# Design review: an antibody Fv against a MafI family immunity protein

The target is a MafI family immunity protein from Actinomycetes.

Target sequence: MDFRQAQADILALLDESPITSSDVRSDVRELVQVGEIGLAFDTICSWLFEDSLAISRSFYERLRVLANDLEEPAAVERLDELVVD

Starting Fv: VH: EVQLLESGGGLVQPGGSLRLSCAASGFSFRWSAMSWVRQAPGKGLEWVSSIIGDNTYTYYADSVKGRFTISRDNSKNTLYLQMNSLRAEDTAVYYCARMPATFGRTLDLRVVWGQGTTVTVSS VL: QAVLTQPASLSASPGASASLTCTLRSGFNVGDYSIYWYQQKPGSPPQYLLRYISDSRKQQGSGVPSRFSGSKDASANAGILLISGLQSEDEADYYCMIFDDVIEVFGGGTKLTVL

This is the structural model for those sequences.
């Protein structure tokens, strides 16, 4: 995975996520802009978990794939608990 | 825990070269922006160079452009600064840094600076 | 381009408050920037204190006491670091920073003396 693809993947993940806070979404976009891909991903995962936001199985599998690509497997720990249906 | 450890500083004559290294651990180095910031004796902090992503996206302060090259080896979790054509005004403590901070409810801000490595450019 | 200006020094008594200013050059609006603050004690690297863009978009550094807080003064086009209940260990150099795109812009620093 190259850097430009990682930026695009994180932004797509954010757009498809159940995160609605405009402040959180702005902070993730800023992190991506300045090259903090790992922190951007961590921010998404942490907000999903802290707010107990429901996610689909397919969205969770995307999180797992990105966690592996970004070398951040801990970021998605327990996010399977958010999966509905 | 996040750790940054700079090395490679020393005494060098004007026109000389040095290569600084920064060993990183405790975070996803490959996917983090990294920078070099320096501080001349008795002076403030001055941004020198940043790298985002791979070695293609590099940025330099005007004062070092053309003389310094930032790079990273993601397989070794190591950041480098190749400094050529050194001048007396390059004398400083050089810090590697991971910036910026996240906004979040439960995330700690992980803005970390190394301890610094001293470069002295003198005849 | 963007320039941050800080007073070179400031003195305050223990227990009082200190208000450290970080003025952004005319032509740039402080309201558009996250203001980062760092503390540096002699012989040590800088330590991150906090980030402030607005009351709803702010972050305290890990382990940084709540007596450190950020704000902005729009009329002065400045970021503000407020340190209340000053203690002797707060004596340090304080730097502000912003990102101008991917470029890191530091202020010149303020030496805070507590006496």
């Amino acid at each position: 995975m190259d850097f430009r693809q990682a930026q695009a993947d994180i932004l797509a993940l954010l757009d498809e996520s159940p995160i609605t806070s405009s402040d959180v979404r702005s902070d993730v976009r800023e992190l991506v802009q300045v090259g903090e891909i790992g922190l951007a991903f961590d921010t998404i995962c942490s907000w999903l978990f802290e707010d107990s936001l429901a996610i689909s199985r397919s969205f969770y599998e995307r999180l797992r794939v990105l966690a592996n690509d970004l070398e951040e497997p801990a970021a998605v720990e327990r996010l399977d608990e958010l999966v509905v249906d | 825990e996040v750790q940054l450890l700079e090395s490679g500083g020393g005494l060098v004559q004007p026109g000389g070269s040095l290569r600084l290294s920064c060993a990183a651990s405790g975070f996803s180095f490959r996917w983090s922006a990294m920078s070099w910031v320096r501080q001349a004796p008795g002076k403030g902090l001055e941004w020198v160079s940043s790298i985002i992503g791979d070695n293609t996206y590099t940025y330099y302060a005007d004062s070092v452009k053309g003389r310094f090259t930032i790079s990273r080896d993601n397989s070794k979790n190591t950041l480098y600064l190749q400094m050529n054509s050194l001048r007396a005004e390059d004398t400083a403590v050089y810090y590697c840094a991971r910036m910026p901070a996240t906004f979040g409810r439960t995330l700690d801000l992980r803005v970390v600076w190394g301890q610094g490595t001293t470069v002295t450019v003198s005849s | 381009q963007a320039v941050l200006t800080q007073p070179a020094s400031l003195s305050a008594s223990p227990g009082a408050s200190a208000s450290l200013t970080c003025t952004l050059r005319s032509g740039f609006n402080v309201g558009d920037y996250s203001i980062y603050w760092y503390q540096q004690k002699p012989g040590s690297p800088p330590q991150y204190l906090l980030r402030y863009i607005s009351d709803s978009r702010k972050q305290q550094g890990s382990g940084v006491p709540s007596r450190f807080s950020g704000s902005k003064d729009a009329s002065a086009n400045a970021g503000i670091l407020l340190i209340s209940g000053l203690q002797s260990e707060d004596e340090a150099d304080y730097y502000c920073m912003i990102f101008d795109d991917v470029i890191e812009v530091f202020g010149g620093g303020t030496k805070l003396t507590v006496l």

All structures and binding effects here are computed predictions, not measurements.

## The heavy-chain loops and the target's N-terminus

After Y to F at position H:57, T to V at H:102 and G to D at H:104, the binder is predicted to bind as before, so the starting design remains the current lead. (H: and L: mark the binder's heavy and light chains, each numbered sequentially; target residues have no prefix.) Without its hydroxyl, H:F57 loses a hydrogen bond to R4, and H:D104 sits near the like-charged D42. New packing of H:V102 against D27 and L31 may offset these costs.

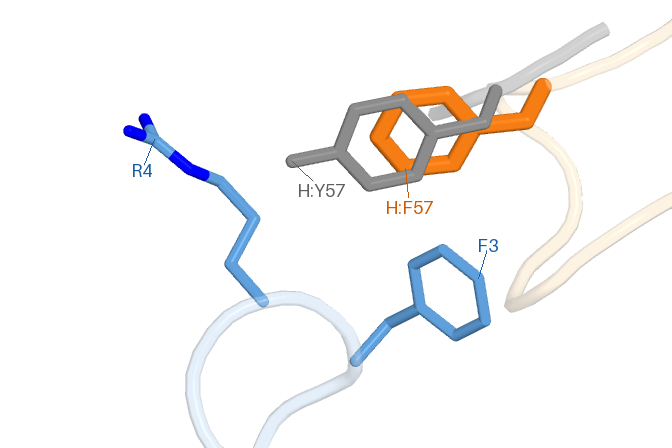
Y to F at H:57 near F3 and R4, with the old side chain gray, the new one orange and target residues blue. In every panel, a dashed line is a polar contact in that particular model; the discussion ignores those that don't recur across predictions.

Carrying S to R at H:28, W to Y at H:31 and V to I at L:102, the variant is expected to be a weaker binder than the current lead. It cannot be placed reliably on the target. H:W31 lies against M1, F3, I37 and L70 in the lead, a hydrophobic patch that a smaller ring may cover less well.

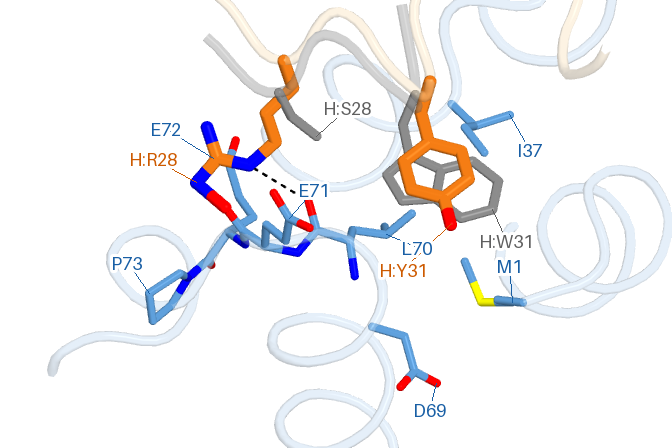
W to Y at H:31 and S to R at H:28, near M1, I37, L70 and E72.

The variant with S to H at H:32, D to I at H:54 and D to S at L:101 is a weaker predicted binder. Its placement is uncertain. The hydrogen bond from L:D101 to Q33 may be lost, but the contacts do not establish a cause.

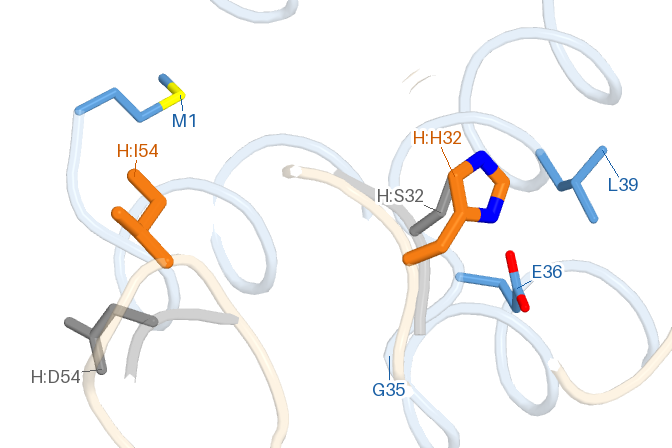
S to H at H:32 and D to I at H:54, with M1, G35, E36 and L39.

## CDR-H1 and the surface around D42

The predicted effect of S to T at H:28 and F to Y at H:29 is stronger binding, and this variant becomes the current lead. H:F29 had no steady contact, whereas H:Y29 rests against G38, L39, D42 and E72 and hydrogen-bonds to D42. H:T28 gives up the serine's bond to the L70 backbone, while nearby H:R30 gains a salt bridge to E71. The tyrosine hydroxyl plausibly anchors the ring, though neither substitution is tested alone.

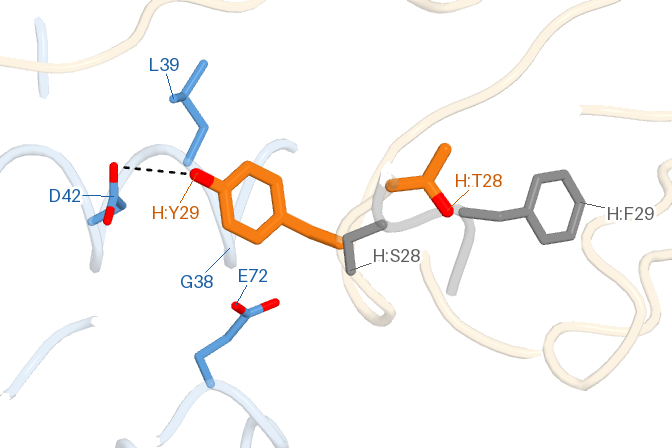
F to Y at H:29 and S to T at H:28 near G38, L39, D42 and E72, with the old binder overlaid on the new pose.

For M to P at H:99 and F to Y at H:103, predicted binding is lower. Neither position makes much contact before or after, but the binder shifts and H:Y29 loses G38, L39 and its bond to D42. Proline may reshape CDR-H3 by restricting its backbone.

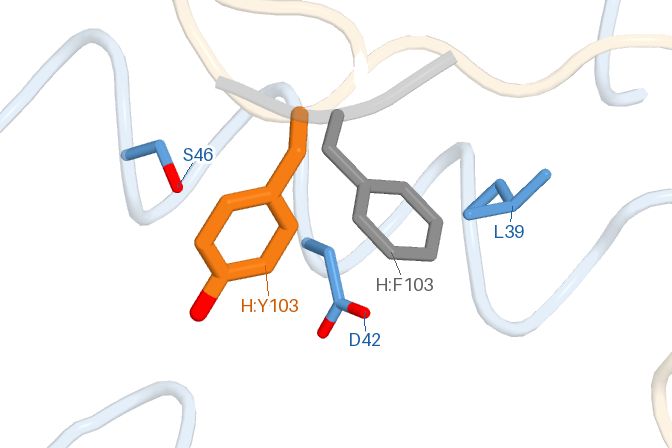
F to Y at H:103, with L39, D42 and S46.

## CDR-L2 and the acidic helix

After Y to F at H:29, S to G at L:34 and R to E at L:57, the binder is predicted to bind far more loosely. L:R57 formed salt bridges with D27 and E30, whereas glutamate brings negative charge close to D23 and D27, which probably repel it. L:G34 loses the serine's hydrogen bond to E30, H:F29 makes no lasting contact, and the pose moves.

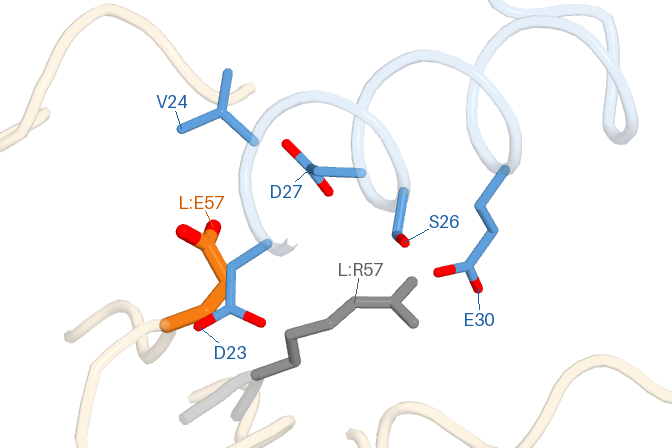
R to E at L:57, with D23, S26, D27 and E30.

## Aromatic and charged residues of the heavy chain

Carrying Y to F at H:29 and W to Y at H:31, the variant is expected to be a much weaker binder than the current lead. H:F29 again disengages. H:Y31 keeps I37 and L70 and bonds to the D69 backbone, but loses M1, F3 and the backbone hydrogen bonds with I37 and G38. Aromatic character alone seems insufficient for this pair of positions.

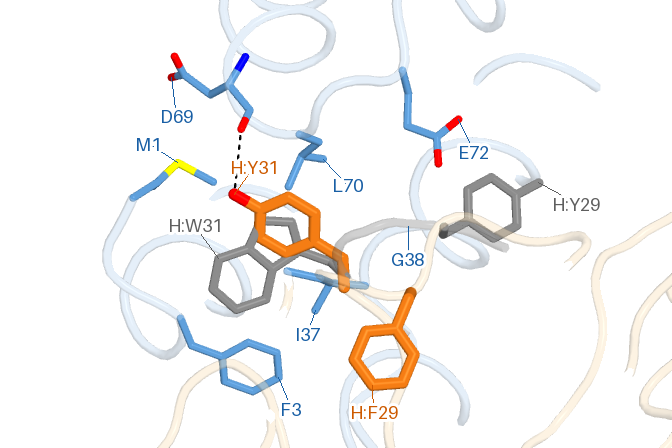
W to Y at H:31 and Y to F at H:29, with M1, F3, I37, G38 and L70.

The variant with Y to K at H:29 and R to S at H:105 is predicted to be about as effective a binder as the current lead, which is kept. H:K29 covers the same residues as tyrosine and forms salt bridges with D42 and E72. H:S105 gives up arginine's packing against W47 and its salt bridges with E50 and D51. A gain at one acidic patch may cancel a loss at another.

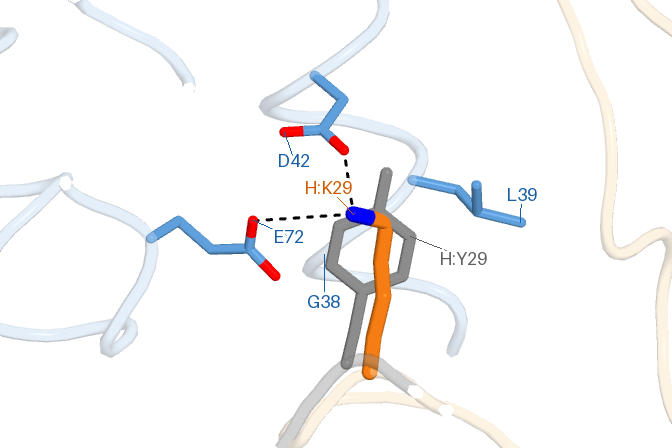
Y to K at H:29, with G38, L39, D42 and E72.

The computed effect of R to S at H:30, N to G at H:55 and M to L at H:99 is much weaker binding. Serine cannot keep the salt bridge from H:R30 to E71, and the other two positions had little contact. With no dependable model of the complex, the cause stays open.

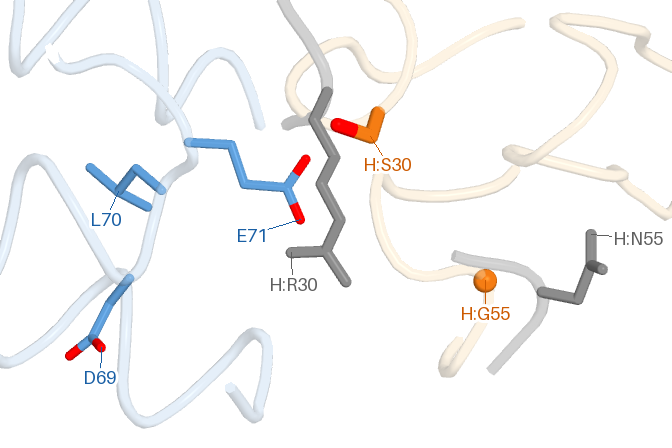
R to S at H:30 and N to G at H:55, overlaid on the earlier pose near D69, L70 and E71.

## CDR-H2, CDR-H3 and the loop around G35

For A to N at H:33, Y to R at H:57 and M to Y at H:99, predicted binding is far lower. The new pose is unresolved. H:Y57 had lain against F3 and bonded to D2, and an arginine there might be repelled by R4. The other two positions only grazed the V34 to E36 stretch.

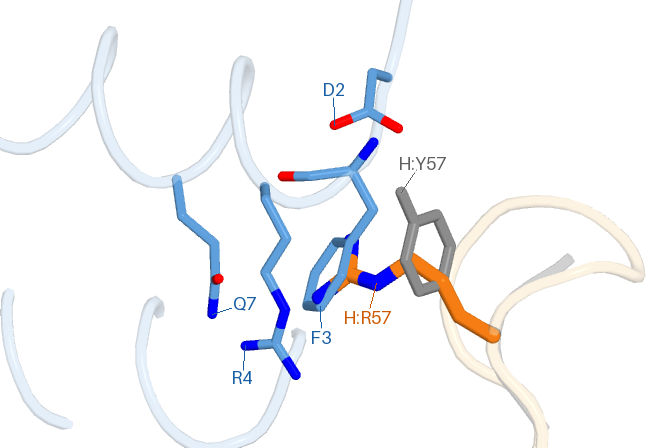
Y to R at H:57, overlaid on the earlier pose near D2, F3, R4 and Q7.

After D to S at H:54 and T to V at H:102, the binder is predicted to bind far more loosely. No clear binding mode emerges, and the old contacts do not explain why: H:D54 had no steady partner, and H:T102 only brushed L39 and T43. The same valine appeared in the first variant with no net predicted cost.

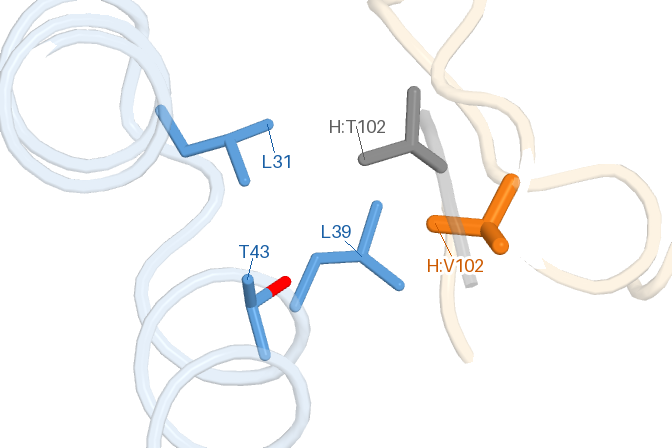
T to V at H:102, with L31, L39 and T43.

Carrying Y to K at H:29, A to H at H:33 and I to W at H:52, the variant is expected to be a far weaker binder than the current lead. Its contacts cannot be assigned reliably. Since H:K29 was accommodated earlier, crowding is a likelier cause, perhaps where H:I52 fitted against F3 and G35.

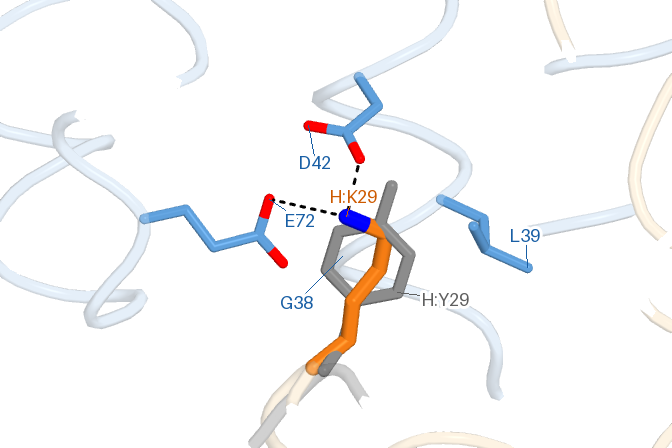
Y to K at H:29, shown beside G38, L39, D42 and E72.

## The acidic patch at D42, E71 and E72

The variant with R to S at H:30, A to Q at H:33 and F to R at H:103 is a much stronger predicted binder and becomes the current lead. H:F103 had no stable contact, while H:R103 forms salt bridges with D42 and E72. H:S30 holds E71 through a hydrogen bond in place of a salt bridge, and H:Q33 makes a backbone hydrogen bond to E36. Positive charge between two carboxylates is an attractive explanation, but the three substitutions are not tested separately.

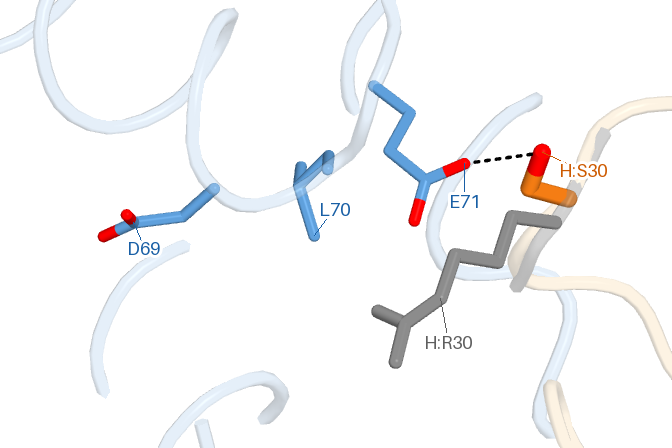
R to S at H:30, with D69, L70 and E71.

The predicted effect of Y to N at H:29 and Y to G at H:59 is far weaker binding. The modelled placement is unreliable. Asparagine is probably too small to span the surface from G38 to E72 that H:Y29 covered. H:Y59 only skimmed F3 and R4, though glycine might loosen CDR-H2.

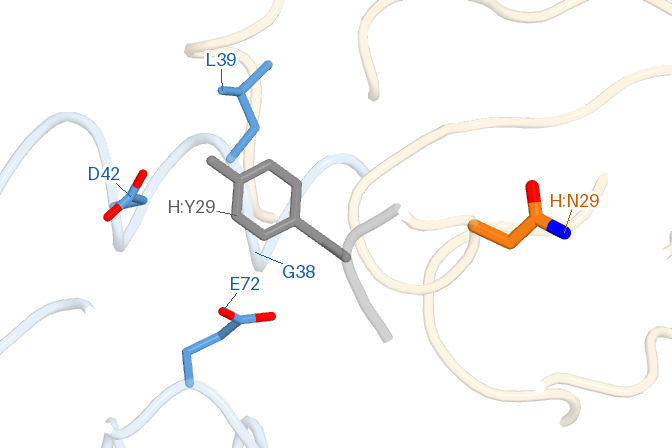
Y to N at H:29, overlaid on the earlier pose near G38, L39, D42 and E72.

## Packing around V34, F3 and D27

For S to D at H:32 and F to N at L:99, expected binding is much lower. No trustworthy pose results. The variant removes the ring that covered V34 and adds an acid where H:S32 lay near E36, and either could be costly.

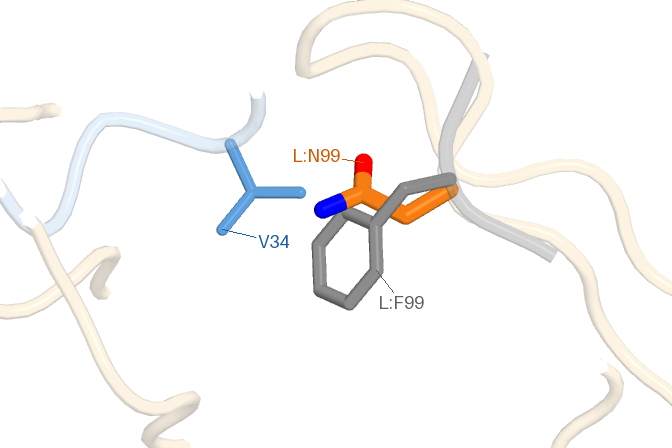
F to N at L:99, overlaid on the earlier pose near V34.

After Y to D at H:57 and F to Y at L:99, the binder is predicted to bind much more loosely. L:Y99 still covers V34, but H:D57 loses the tyrosine's hydrogen bonds to the M1 and F3 backbone and most of its packing. That points to H:57 as the probable cause, although H:L107 also loses contact with D27 and T43.

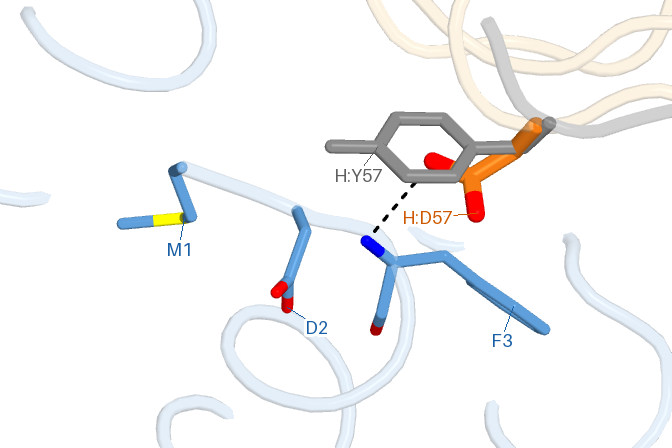
Y to D at H:57, with M1, D2 and F3.

Carrying S to F at H:32 and L to D at H:107, the variant is expected to be a far weaker binder than the current lead. Its position on the target is unclear. H:L107 rested against D27 and T43, so aspartate would likely trade packing for repulsion, while phenylalanine may crowd G35 and E36.

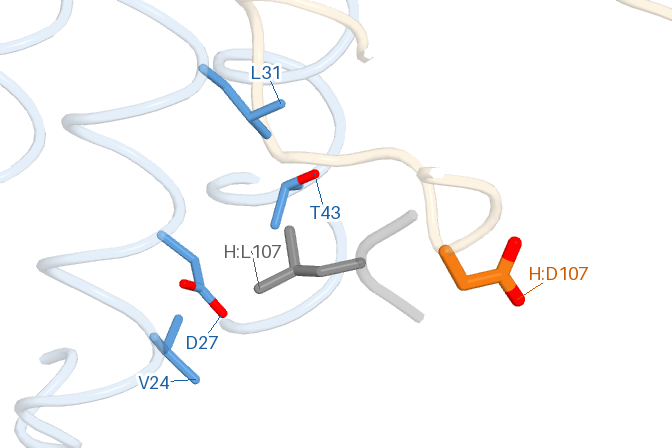
L to D at H:107, overlaid on the earlier pose near V24, D27, L31 and T43.

## The whole interface

The best design carries S to T at H:28, F to Y at H:29, R to S at H:30, A to Q at H:33 and F to R at H:103. It is predicted to bind far more strongly than the start, and its interface is modelled with confidence.

Final Fv: VH: EVQLLESGGGLVQPGGSLRLSCAASGFTYSWSQMSWVRQAPGKGLEWVSSIIGDNTYTYYADSVKGRFTISRDNSKNTLYLQMNSLRAEDTAVYYCARMPATRGRTLDLRVVWGQGTTVTVSS VL: QAVLTQPASLSASPGASASLTCTLRSGFNVGDYSIYWYQQKPGSPPQYLLRYISDSRKQQGSGVPSRFSGSKDASANAGILLISGLQSEDEADYYCMIFDDVIEVFGGGTKLTVL

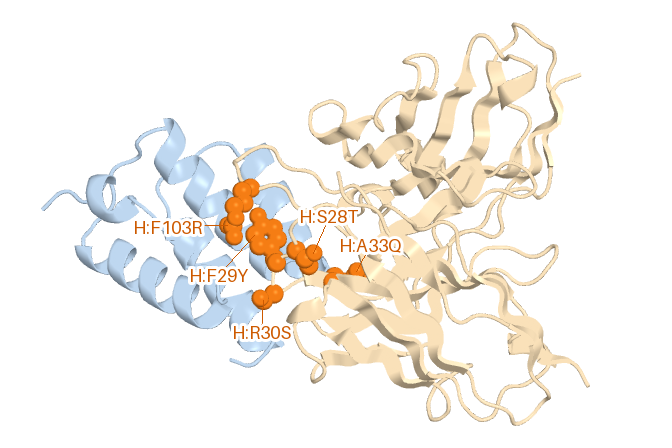
The final complex, with the target pale blue, the binder pale orange and side chains that differ from the start as orange spheres.

Every variant combines substitutions, so preferences at single positions are inferences. The predictions favor positive charges and hydrogen-bond donors facing the target's acids: H:R103 at D42 and E72, H:R105 at E50 and D51, L:R57 at D27 and E30, L:R51 and L:S34 at E30, and H:S30 at E71. H:29 appears to need a long side chain that both packs and bonds to D42, as tyrosine does and lysine can.

They also favor large aromatics around F3, with tryptophan at H:31 and tyrosine at H:57, supported by hydrophobic packing from H:I52, H:L107 and L:F99. They disfavor acids at L:57, H:57 and H:107, phenylalanine or asparagine at H:29, and a smaller ring at H:31. Added bulk at H:32 or H:52 also looks risky, as does replacing H:D54 or H:M99: every variant with one of these substitutions is predicted to bind more weakly.